# Designing an antibody Fv against a replication initiation protein

Near the end of a helix in the target, a replication initiation protein from Pseudomonadota, sits a lysine that offers a binder two kinds of chemistry: a long hydrocarbon stem and a charged tip. The starting antibody Fv rests its light variable domain (VL) against this residue, while its heavy variable domain (VH) covers a largely hydrophobic surface nearby.

Target sequence: MQFKIIGSRTITVAKLRSILEVEDKYQTFKSFNQWVIQPSIKELNEKSNLTITVQTIKTGRSIKSLQFNFKEN

Starting design: VH: EVQLLESGGGLVQPGGSLRLSCAASGFPFNFLQLSWVRQAPGKGLEWVSAIWLLLGAFYYADSVKGRFTISRDNSKNTLYLQMNSLRAEDTAVYYCAKEFLPSGYWGQGTLVTVSS VL: DIQMTQSPSSLSASVGDRVTITCRASQSISKPLNWYQQKPGKAPKLLIYASIPNQSGVPSRFSGSGSGTDFTLTISSLQPEDFATYYCQQSYSISAYTFGQGTKVEIK

Folding the sequences together gives this model.
Amino acid sequence: MQFKIIGSRTITVAKLRSILEVEDKYQTFKSFNQWVIQPSIKELNEKSNLTITVQTIKTGRSIKSLQFNFKEN
Amino acid sequence: EVQLLESGGGLVQPGGSLRLSCAASGFPFNFLQLSWVRQAPGKGLEWVSAIWLLLGAFYYADSVKGRFTISRDNSKNTLYLQMNSLRAEDTAVYYCAKEFLPSGYWGQGTLVTVSS
Amino acid sequence: DIQMTQSPSSLSASVGDRVTITCRASQSISKPLNWYQQKPGKAPKLLIYASIPNQSGVPSRFSGSGSGTDFTLTISSLQPEDFATYYCQQSYSISAYTFGQGTKVEIK
């Protein structure tokens, strides 16, 4: 049985930076979002069968995690 | 300059196993997607497997599902393809490729021969 | 998976000819269709990314067009270095980036 993927992934910003090997770059969340996250989402949304949104998740006033929601069309 | 270098190919009997490696260097800021593509002698290109790091997702061609496993060493810039239960039709040059942000980067390939 | 069907399987052409290669997808893929050039013993080289021409180091004589299911690679004036095998690849469905079977362009 094959499924179209519909799902959600929540990941800490620290863990995502580690997976992407960019801990030493884009030191602010603003720059990380601008140069890594948003261009990737834009490309996938424009040029693939995937629809992705992202939400920030705060602990207090700090952005600690991202929730990616995605659906294959 | 982005460089991808495959290794681990060789001669193996049907039913055997091999692990291919792809060493990556020169990427500007991330590895969002990496893939394996193969080409049997005298034949066309066949997409085999990909890893999507942003999504935490792994994909496989139907012809290799359940036999091949793609993985990545998070402490290194190295992609792996574990190939089990090898068959003669798996004989091919195996390329490592980066096909997303930036795209169009390929290694030179490593030859896998599955023969009795 | 989305199957890609290229036409023709091979063609013969002379230097200076306009060459057209077509690729049909088994279902609509909007525009993300790539074209690769491959010469014997070499890895494929990306010519057209997501129907957008002018990858770095790619001559302007290569262009891609189409959307939905029907796509075309055009070489406006064939050069000696363009004799190669050409592959289309859909990059719309991230679960399988499937290739066409290839088109061999040979000198006439």
């Amino acid at each position: 049985m094959q499924f179209k993927i519909i799902g959600s992934r929540t990941i800490t910003v620290a863990k995502l930076r580690s997976i992407l090997e960019v801990e030493d770059k884009y030191q602010t969340f603003k720059s990380f979002n601008q140069w890594v996250i948003q261009p990737s989402i834009k490309e996938l949304n424009e040029k693939s069968n995937l629809t992705i949104t992202v939400q920030t998740i705060k602990t207090g006033r700090s952005i600690k995690s991202l929730q990616f929601n995605f659906k294959e069309n | 300059e982005v460089q991808l270098l495959e290794s681990g190919g060789g001669l193996v009997q049907p039913g055997g196993s091999l692990r291919l490696s792809c060493a990556a260097s020169g990427f500007p800021f991330n590895f969002l997607q990496l893939s394996w593509v193969r080409q049997a002698p005298g034949k066309g290109l066949e997409w085999v497997s990909a890893i999507w790091l942003l999504l935490g997702a792994f994909y496989y061609a139907d012809s290799v599902k359940g036999r091949f496993t793609i993985s990545r060493d998070n402490s290194k810039n190295t992609l792996y393809l574990q190939m089990n239960s090898l068959r003669a039709e798996d004989t091919a040059v195996y390329y490592c490729a980066k096909e997303f942000l930036p795209s169009g980067y390929w290694g030179q390939g490593t030859l896998v021969t599955v023969s009795s | 998976d989305i199957q890609m069907t290229q036409s023709p399987s091979s063609l013969s052409a002379s230097v200076g000819d306009r060459v057209t290669i077509t690729c049909r997808a088994s279902q609509s893929i909007s525009k993300p269709l790539n074209w690769y050039q491959q010469k014997p013993g070499k890895a494929p080289k990306l010519l057209i990314y997501a129907s957008i021409p002018n990858q770095s180091g790619v001559p302007s004589r290569f262009s891609g067009s189409g959307s939905g299911t029907d796509f075309t690679l055009t070489i406006s004036s064939l050069q000696p270095e363009d004799f190669a095998t050409y592959y289309c690849q859909q990059s719309y469905s991230i679960s399988a980036y499937t290739f066409g079977q290839g088109t061999k362009v040979e000198i006439k």

All structures here are computed, so every effect on binding is a prediction and none is a measurement. Binder residues are marked VH or VL, and unmarked residues belong to the target. Numbering is sequential along each chain. Each variant is built on, and compared with, the best design so far, called the template.

## 1. VH W52L/A57E

In the model, VH W52L/A57E seems to hurt binding. In CDR-H2, VH W52 rests against L44, while VH A57 has no lasting contact. The changes shrink a hydrophobic side chain and add a charge, but the variant cannot be placed reliably on the target, leaving the cause open.

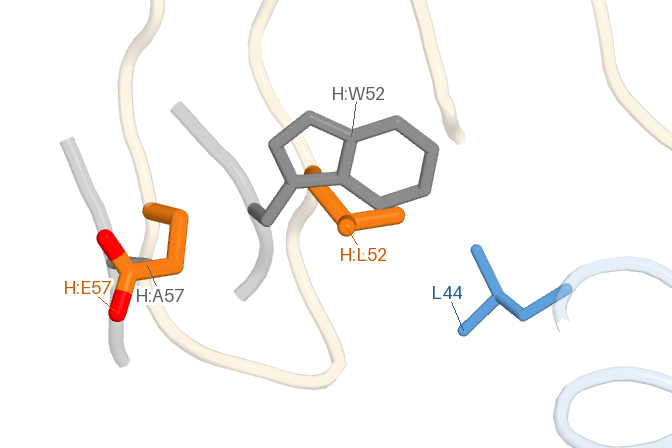
VH W52L/A57E near L44, with old side chains in gray, new ones in orange and target residues in blue. Here and below, any dashes link polar atoms that lie close in one sampled model; the text counts only contacts that most of the models share.

## 2. VH N30D/L54R and VL A50L

For VH N30D/L54R with VL A50L, the predicted call is worse. In the template, VH N30 meets L20, VL A50 meets K47, and VH L54 lies against L16 and F68 while its backbone hydrogen-bonds to R9. No dependable binding geometry emerges afterward. Bringing charges to nonpolar neighbors is a plausible cost.

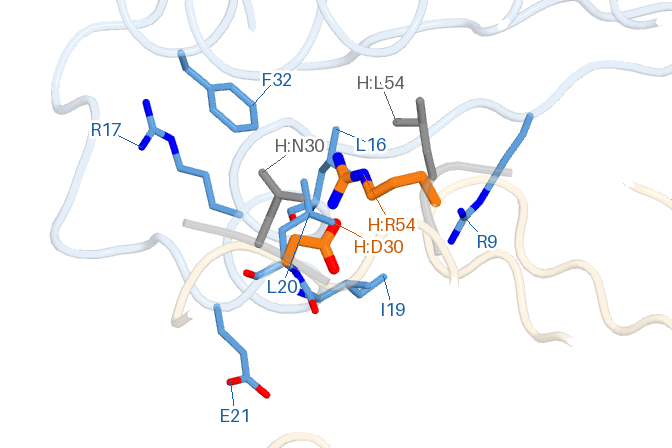
VH L54R/N30D, overlaid on the template's pose, near R9, L16, I19, L20 and E21.

## 3. VL S93N/I94V

Set against the template, the VL S93N/I94V variant is predicted to bind more weakly. In CDR-L3, VL S93 grazes N49, and VL I94 contacts L50 and hydrogen-bonds to N49 through its backbone. The new arrangement is uncertain, and the old contacts do not explain why such mild changes lose ground.

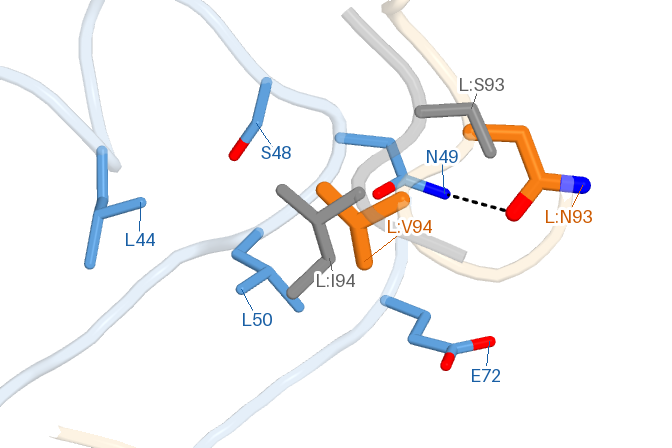
VL S93N/I94V beside L44, S48, N49, L50 and E72.

## 4. VH F31V/L32Q

The binder bearing VH F31V/L32Q is expected to stick less well than the template. In CDR-H1, VH F31 only brushes E21, whereas VH L32 leans on L20. Polar glutamine may be a poorer partner for that leucine, though the variant has no trustworthy pose in which to check.

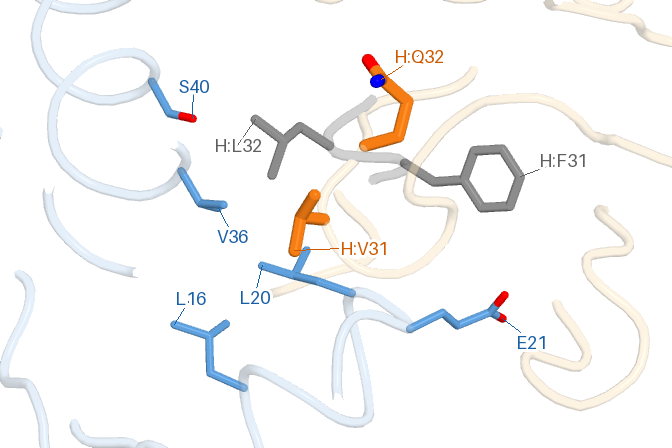
VH F31V/L32Q, overlaid on the template's pose, with L16, L20, E21, V36 and S40.

## 5. VH P102R and VL S91I/I94V

The predicted effect of VH P102R with VL S91I/I94V is stronger binding. In CDR-H3, VH P102 has no stable contact, but its replacement just reaches E43, perhaps adding charge attraction. VL I91 keeps a faint contact with K47 and drops the one with S48. VL V94 preserves the backbone bond to N49 and the packing against L50, while VH L101 leaves S40. No single change can take the credit, and all three enter the template.

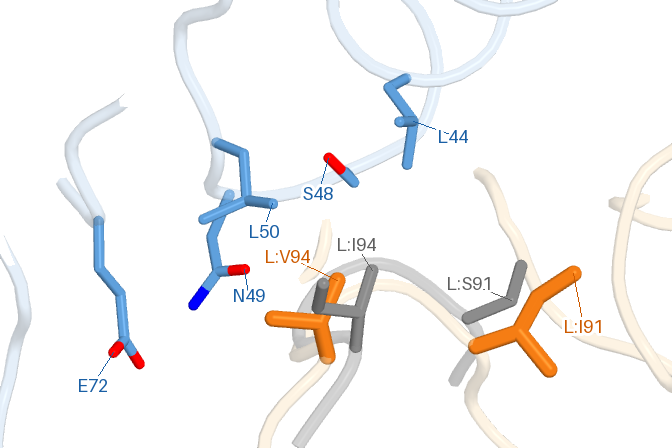
VL S91I/I94V with L44, S48, N49, L50 and E72.

## 6. VH L54I/G56S

Against the target, the VH L54I/G56S variant is predicted to perform worse than the template. VH L54 sits against L16 and F68, and VH G56 skims R9. The variant finds no convincing placement. Glycine allows backbone angles that serine disfavors, so the shape of CDR-H2 may suffer.

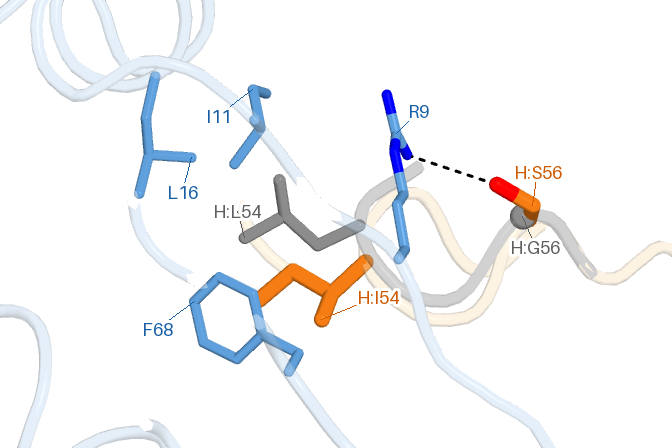
VH L54I/G56S near R9, I11, L16 and F68.

## 7. VH F31W/L53H/L54I

VH F31W/L53H/L54I seems to hurt modeled binding. Beforehand, VH F31 lightly touches L20, VH L53 contacts I19 and bonds to R9 through its backbone, and VH L54 meets L16 and F68. The new contacts are unresolved. Tryptophan's bulk or histidine's polarity could suit this aliphatic surface poorly.

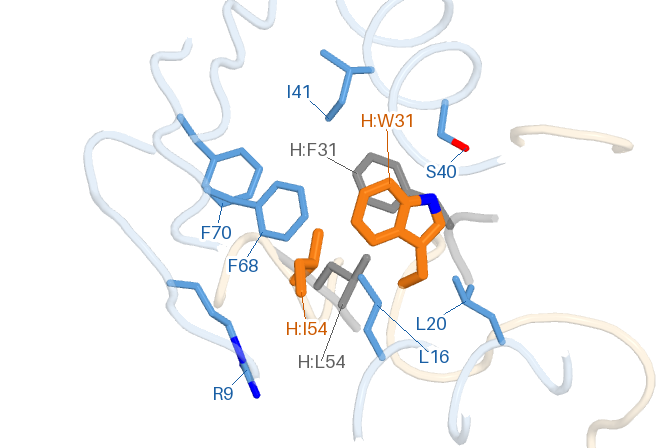
VH F31W/L54I among R9, L16, L20, S40, I41, F68 and F70.

## 8. VH F100Y/L101I

The computed call on VH F100Y/L101I is worse. Both CDR-H3 residues lie along a target helix, VH F100 against E43 and L44, and VH L101 against E43. An added hydroxyl and a branch nearer the backbone might disturb that fit, but the variant's position is too uncertain to tell.

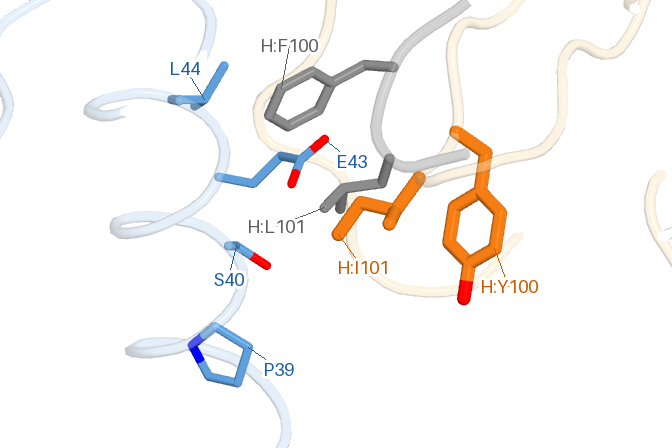
VH F100Y/L101I beside P39, S40, E43 and L44.

## 9. VH L32F/Y59Q and VL S93T

Compared with the template, the variant with VH L32F/Y59Q and VL S93T is predicted to bind far more weakly. VH L32 presses against L20, whereas VH Y59 only grazes Q2 and I5, and VL S93 grazes N49. No reliable pose remains. Crowding by the rigid phenylalanine is one possible cause, since it replaces the firmest of these contacts.

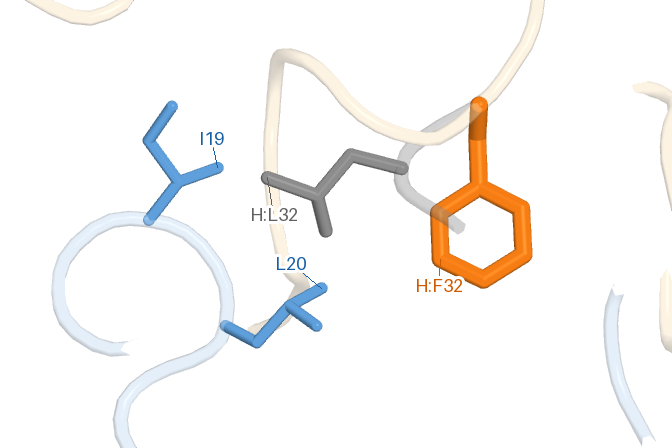
VH L32F next to I19 and L20.

## 10. VL Y92F/S95D

The binder bearing VL Y92F/S95D is expected to stick far less well than the template. VL Y92 lies against S48 and N49, with a backbone-to-backbone hydrogen bond to N49, and VL S95 just reaches E72. The variant has no well-defined placement. Aspartate may repel E72, or the tyrosine hydroxyl may matter, although the backbone bond does not itself require it.

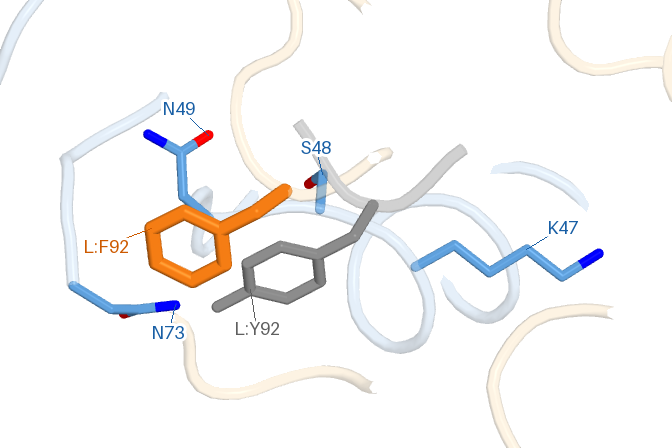
VL Y92F with K47, S48, N49 and N73.

## 11. VH W52Y/L54F

The expected effect of VH W52Y/L54F is weaker binding. VH W52 covers L44, and VH L54 fits against L16 and F68. Both replacements could pack against nonpolar residues, yet no credible pose results, suggesting that shape matters here as well as hydrophobicity.

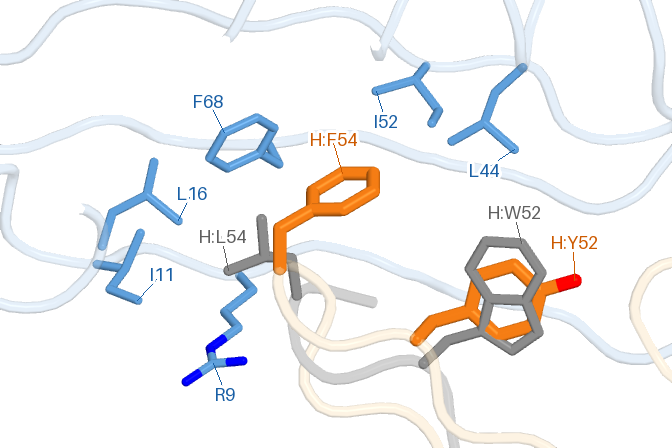
VH W52Y/L54F among R9, I11, L16, L44, I52 and F68.

## 12. VH F31I and VL P32S

Against the target, the variant with VH F31I and VL P32S is predicted to outperform the template. In CDR-L1, VL P32 simply rests on K47, whereas VL S32 hydrogen-bonds to its backbone, a plausible source of the gain. VH I31 brushes L20 just as the phenylalanine does. Elsewhere, VH F100 picks up K47 and VH L32 loses its packing against L20. Both changes are carried forward.

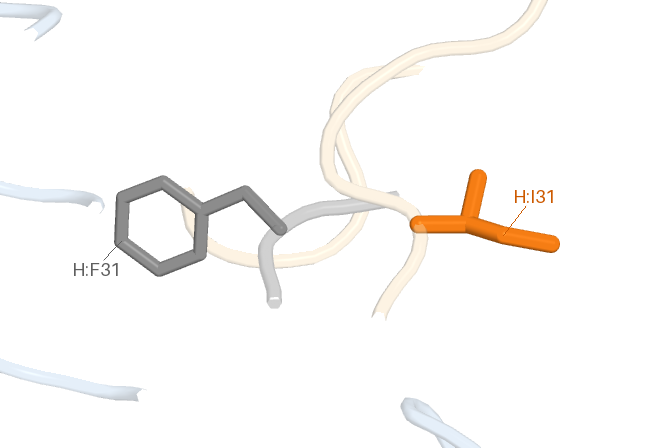
VH F31I, with the previous binder overlaid on the new pose and no target residue close enough to draw.

## 13. VH I31M/L101H

VH I31M/L101H seems not to matter for predicted binding. The longer VH M31 settles against L20 and S40, but VH H101 retains only a slight touch on E43.

The pose also shifts. VH F29 gains V22 and VH E99 forms a salt bridge with K47, while VH R102 comes near the like-charged K42. Packing is lost between VH N30 and V36, VH L32 and S40, and VH F100 and E43. Gains and losses may cancel, and the template stays unchanged.

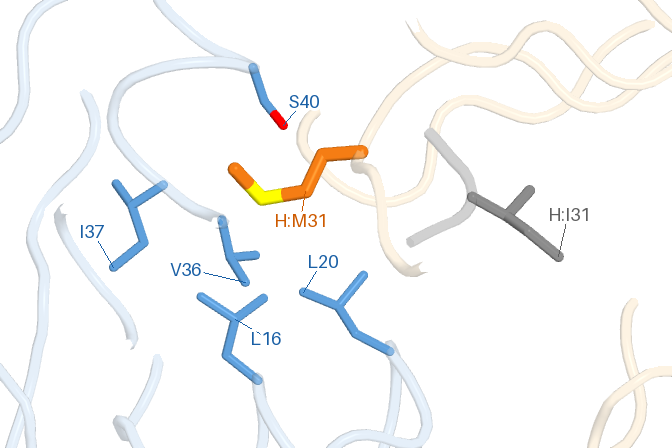
VH I31M near L16, L20, V36, I37 and S40, with the previous binder overlaid on the new pose.

## 14. VH N30V/L55I

For VH N30V/L55I, the predicted call is better. VH V30 keeps the contact with V36 and adds L20, and VH I55 keeps L50 and adds F70. VH Y59 also gains packing against I5, as does VL Y49 against K47. The two β-branched side chains probably match their nonpolar surroundings more closely, and the pair joins the template.

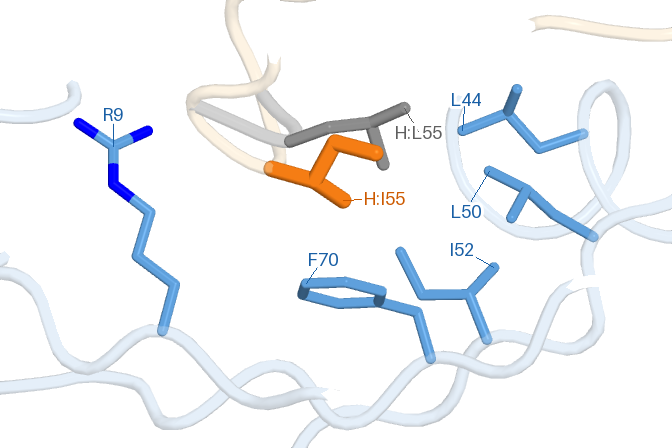
VH L55I among R9, L44, L50, I52 and F70.

## 15. VH W52L/A57E and VL S93N

Set against the template, the variant with VH W52L/A57E and VL S93N is predicted to bind more tightly. The smaller VH L52 still contacts L44, VH E57 reaches F70, and VL N93 turns a glancing contact with N49 into a hydrogen bond. VH I31 gains E21, VH L53 gains L20, and VH L54 trades L16 for S40, while VH F100 releases E43 and L44.

All three changes are kept, although each also appears in unfavorable variant 1 or 3. Their value apparently depends on the combination or on the template that receives them.

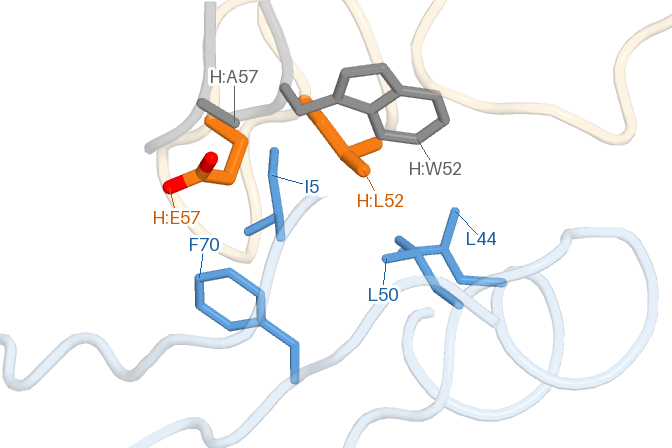
VH W52L/A57E with I5, L44, L50 and F70.

## 16. VH L54I and VL N93S

The binder bearing VH L54I and VL N93S is expected to stick about as well as the template. VH I54 retains F68 and the backbone bond to R9 but gives up S40 and I41. VL S93 loses the hydrogen bond to N49, merely brushing it and E72. The lost contacts may therefore contribute little. Neither change is adopted.

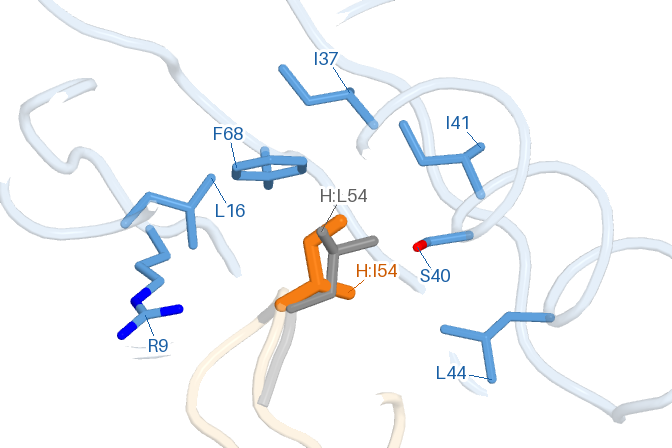
VH L54I near R9, L16, S40, I41, L44 and F68.

## 17. VH L32W and VL Y49N/Y92N

The predicted effect of VH L32W with VL Y49N/Y92N is much weaker binding. In the template, VH L32 nestles against S40 and L44, framework residue VL Y49 hydrogen-bonds to E43 and K47, and VL Y92 holds S48 and N49. The variant cannot be positioned with confidence. Tryptophan may crowd the helix, and the short asparagines probably cannot match the tyrosines' reach.

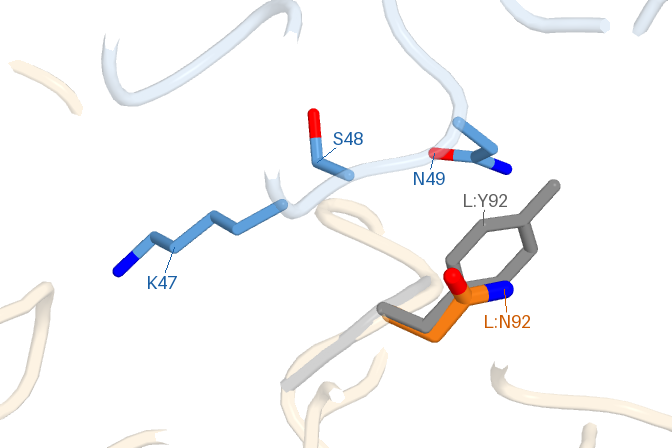
VL Y92N, overlaid on the template's pose, beside K47, S48 and N49.

## The resulting design

Variant 15 is the best overall, with a confidently modeled interface and far better predicted binding than the start. It carries VH N30V/F31I/W52L/L55I/A57E/P102R and VL P32S/S91I/S93N/I94V.

Final design: VH: EVQLLESGGGLVQPGGSLRLSCAASGFPFVILQLSWVRQAPGKGLEWVSAILLLIGEFYYADSVKGRFTISRDNSKNTLYLQMNSLRAEDTAVYYCAKEFLRSGYWGQGTLVTVSS VL: DIQMTQSPSSLSASVGDRVTITCRASQSISKSLNWYQQKPGKAPKLLIYASIPNQSGVPSRFSGSGSGTDFTLTISSLQPEDFATYYCQQIYNVSAYTFGQGTKVEIK

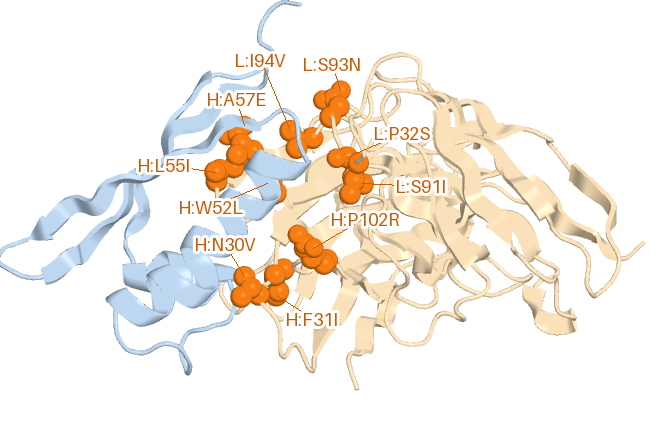
The whole final complex, with the target in pale blue, the binder in pale orange and side chains that differ from the start as orange spheres.

## What this target wants from a binder

The predictions favor medium-sized aliphatic side chains on the hydrophobic surface: VH V30 against V36, VH L32 and VH L52 against L44, VH L53 against I19 and L20, and VH L54 and VH I55 against F68. The backbones of VH L53 and VH L54 tie this loop to R9.

Around that surface, they favor complementary polar groups. VH R72 and VH K98 form salt bridges with E21, as VH R102 does with E43. VL Y49 hydrogen-bonds to E43 and K47, and the small VL S32 to the backbone of K47. CDR-L3 holds N49 through VL Y92, VL N93 and VL V94, though the asparagine appears replaceable.

The predictions argue most strongly against an aromatic residue at VH 32 or replacing VL Y92, since every large loss includes at least one of these. They also suggest avoiding glutamine at VH 32, arginine or phenylalanine at VH 54, and an acidic side chain beside E72. Each of these is tested only alongside other changes, so each warning remains an inference.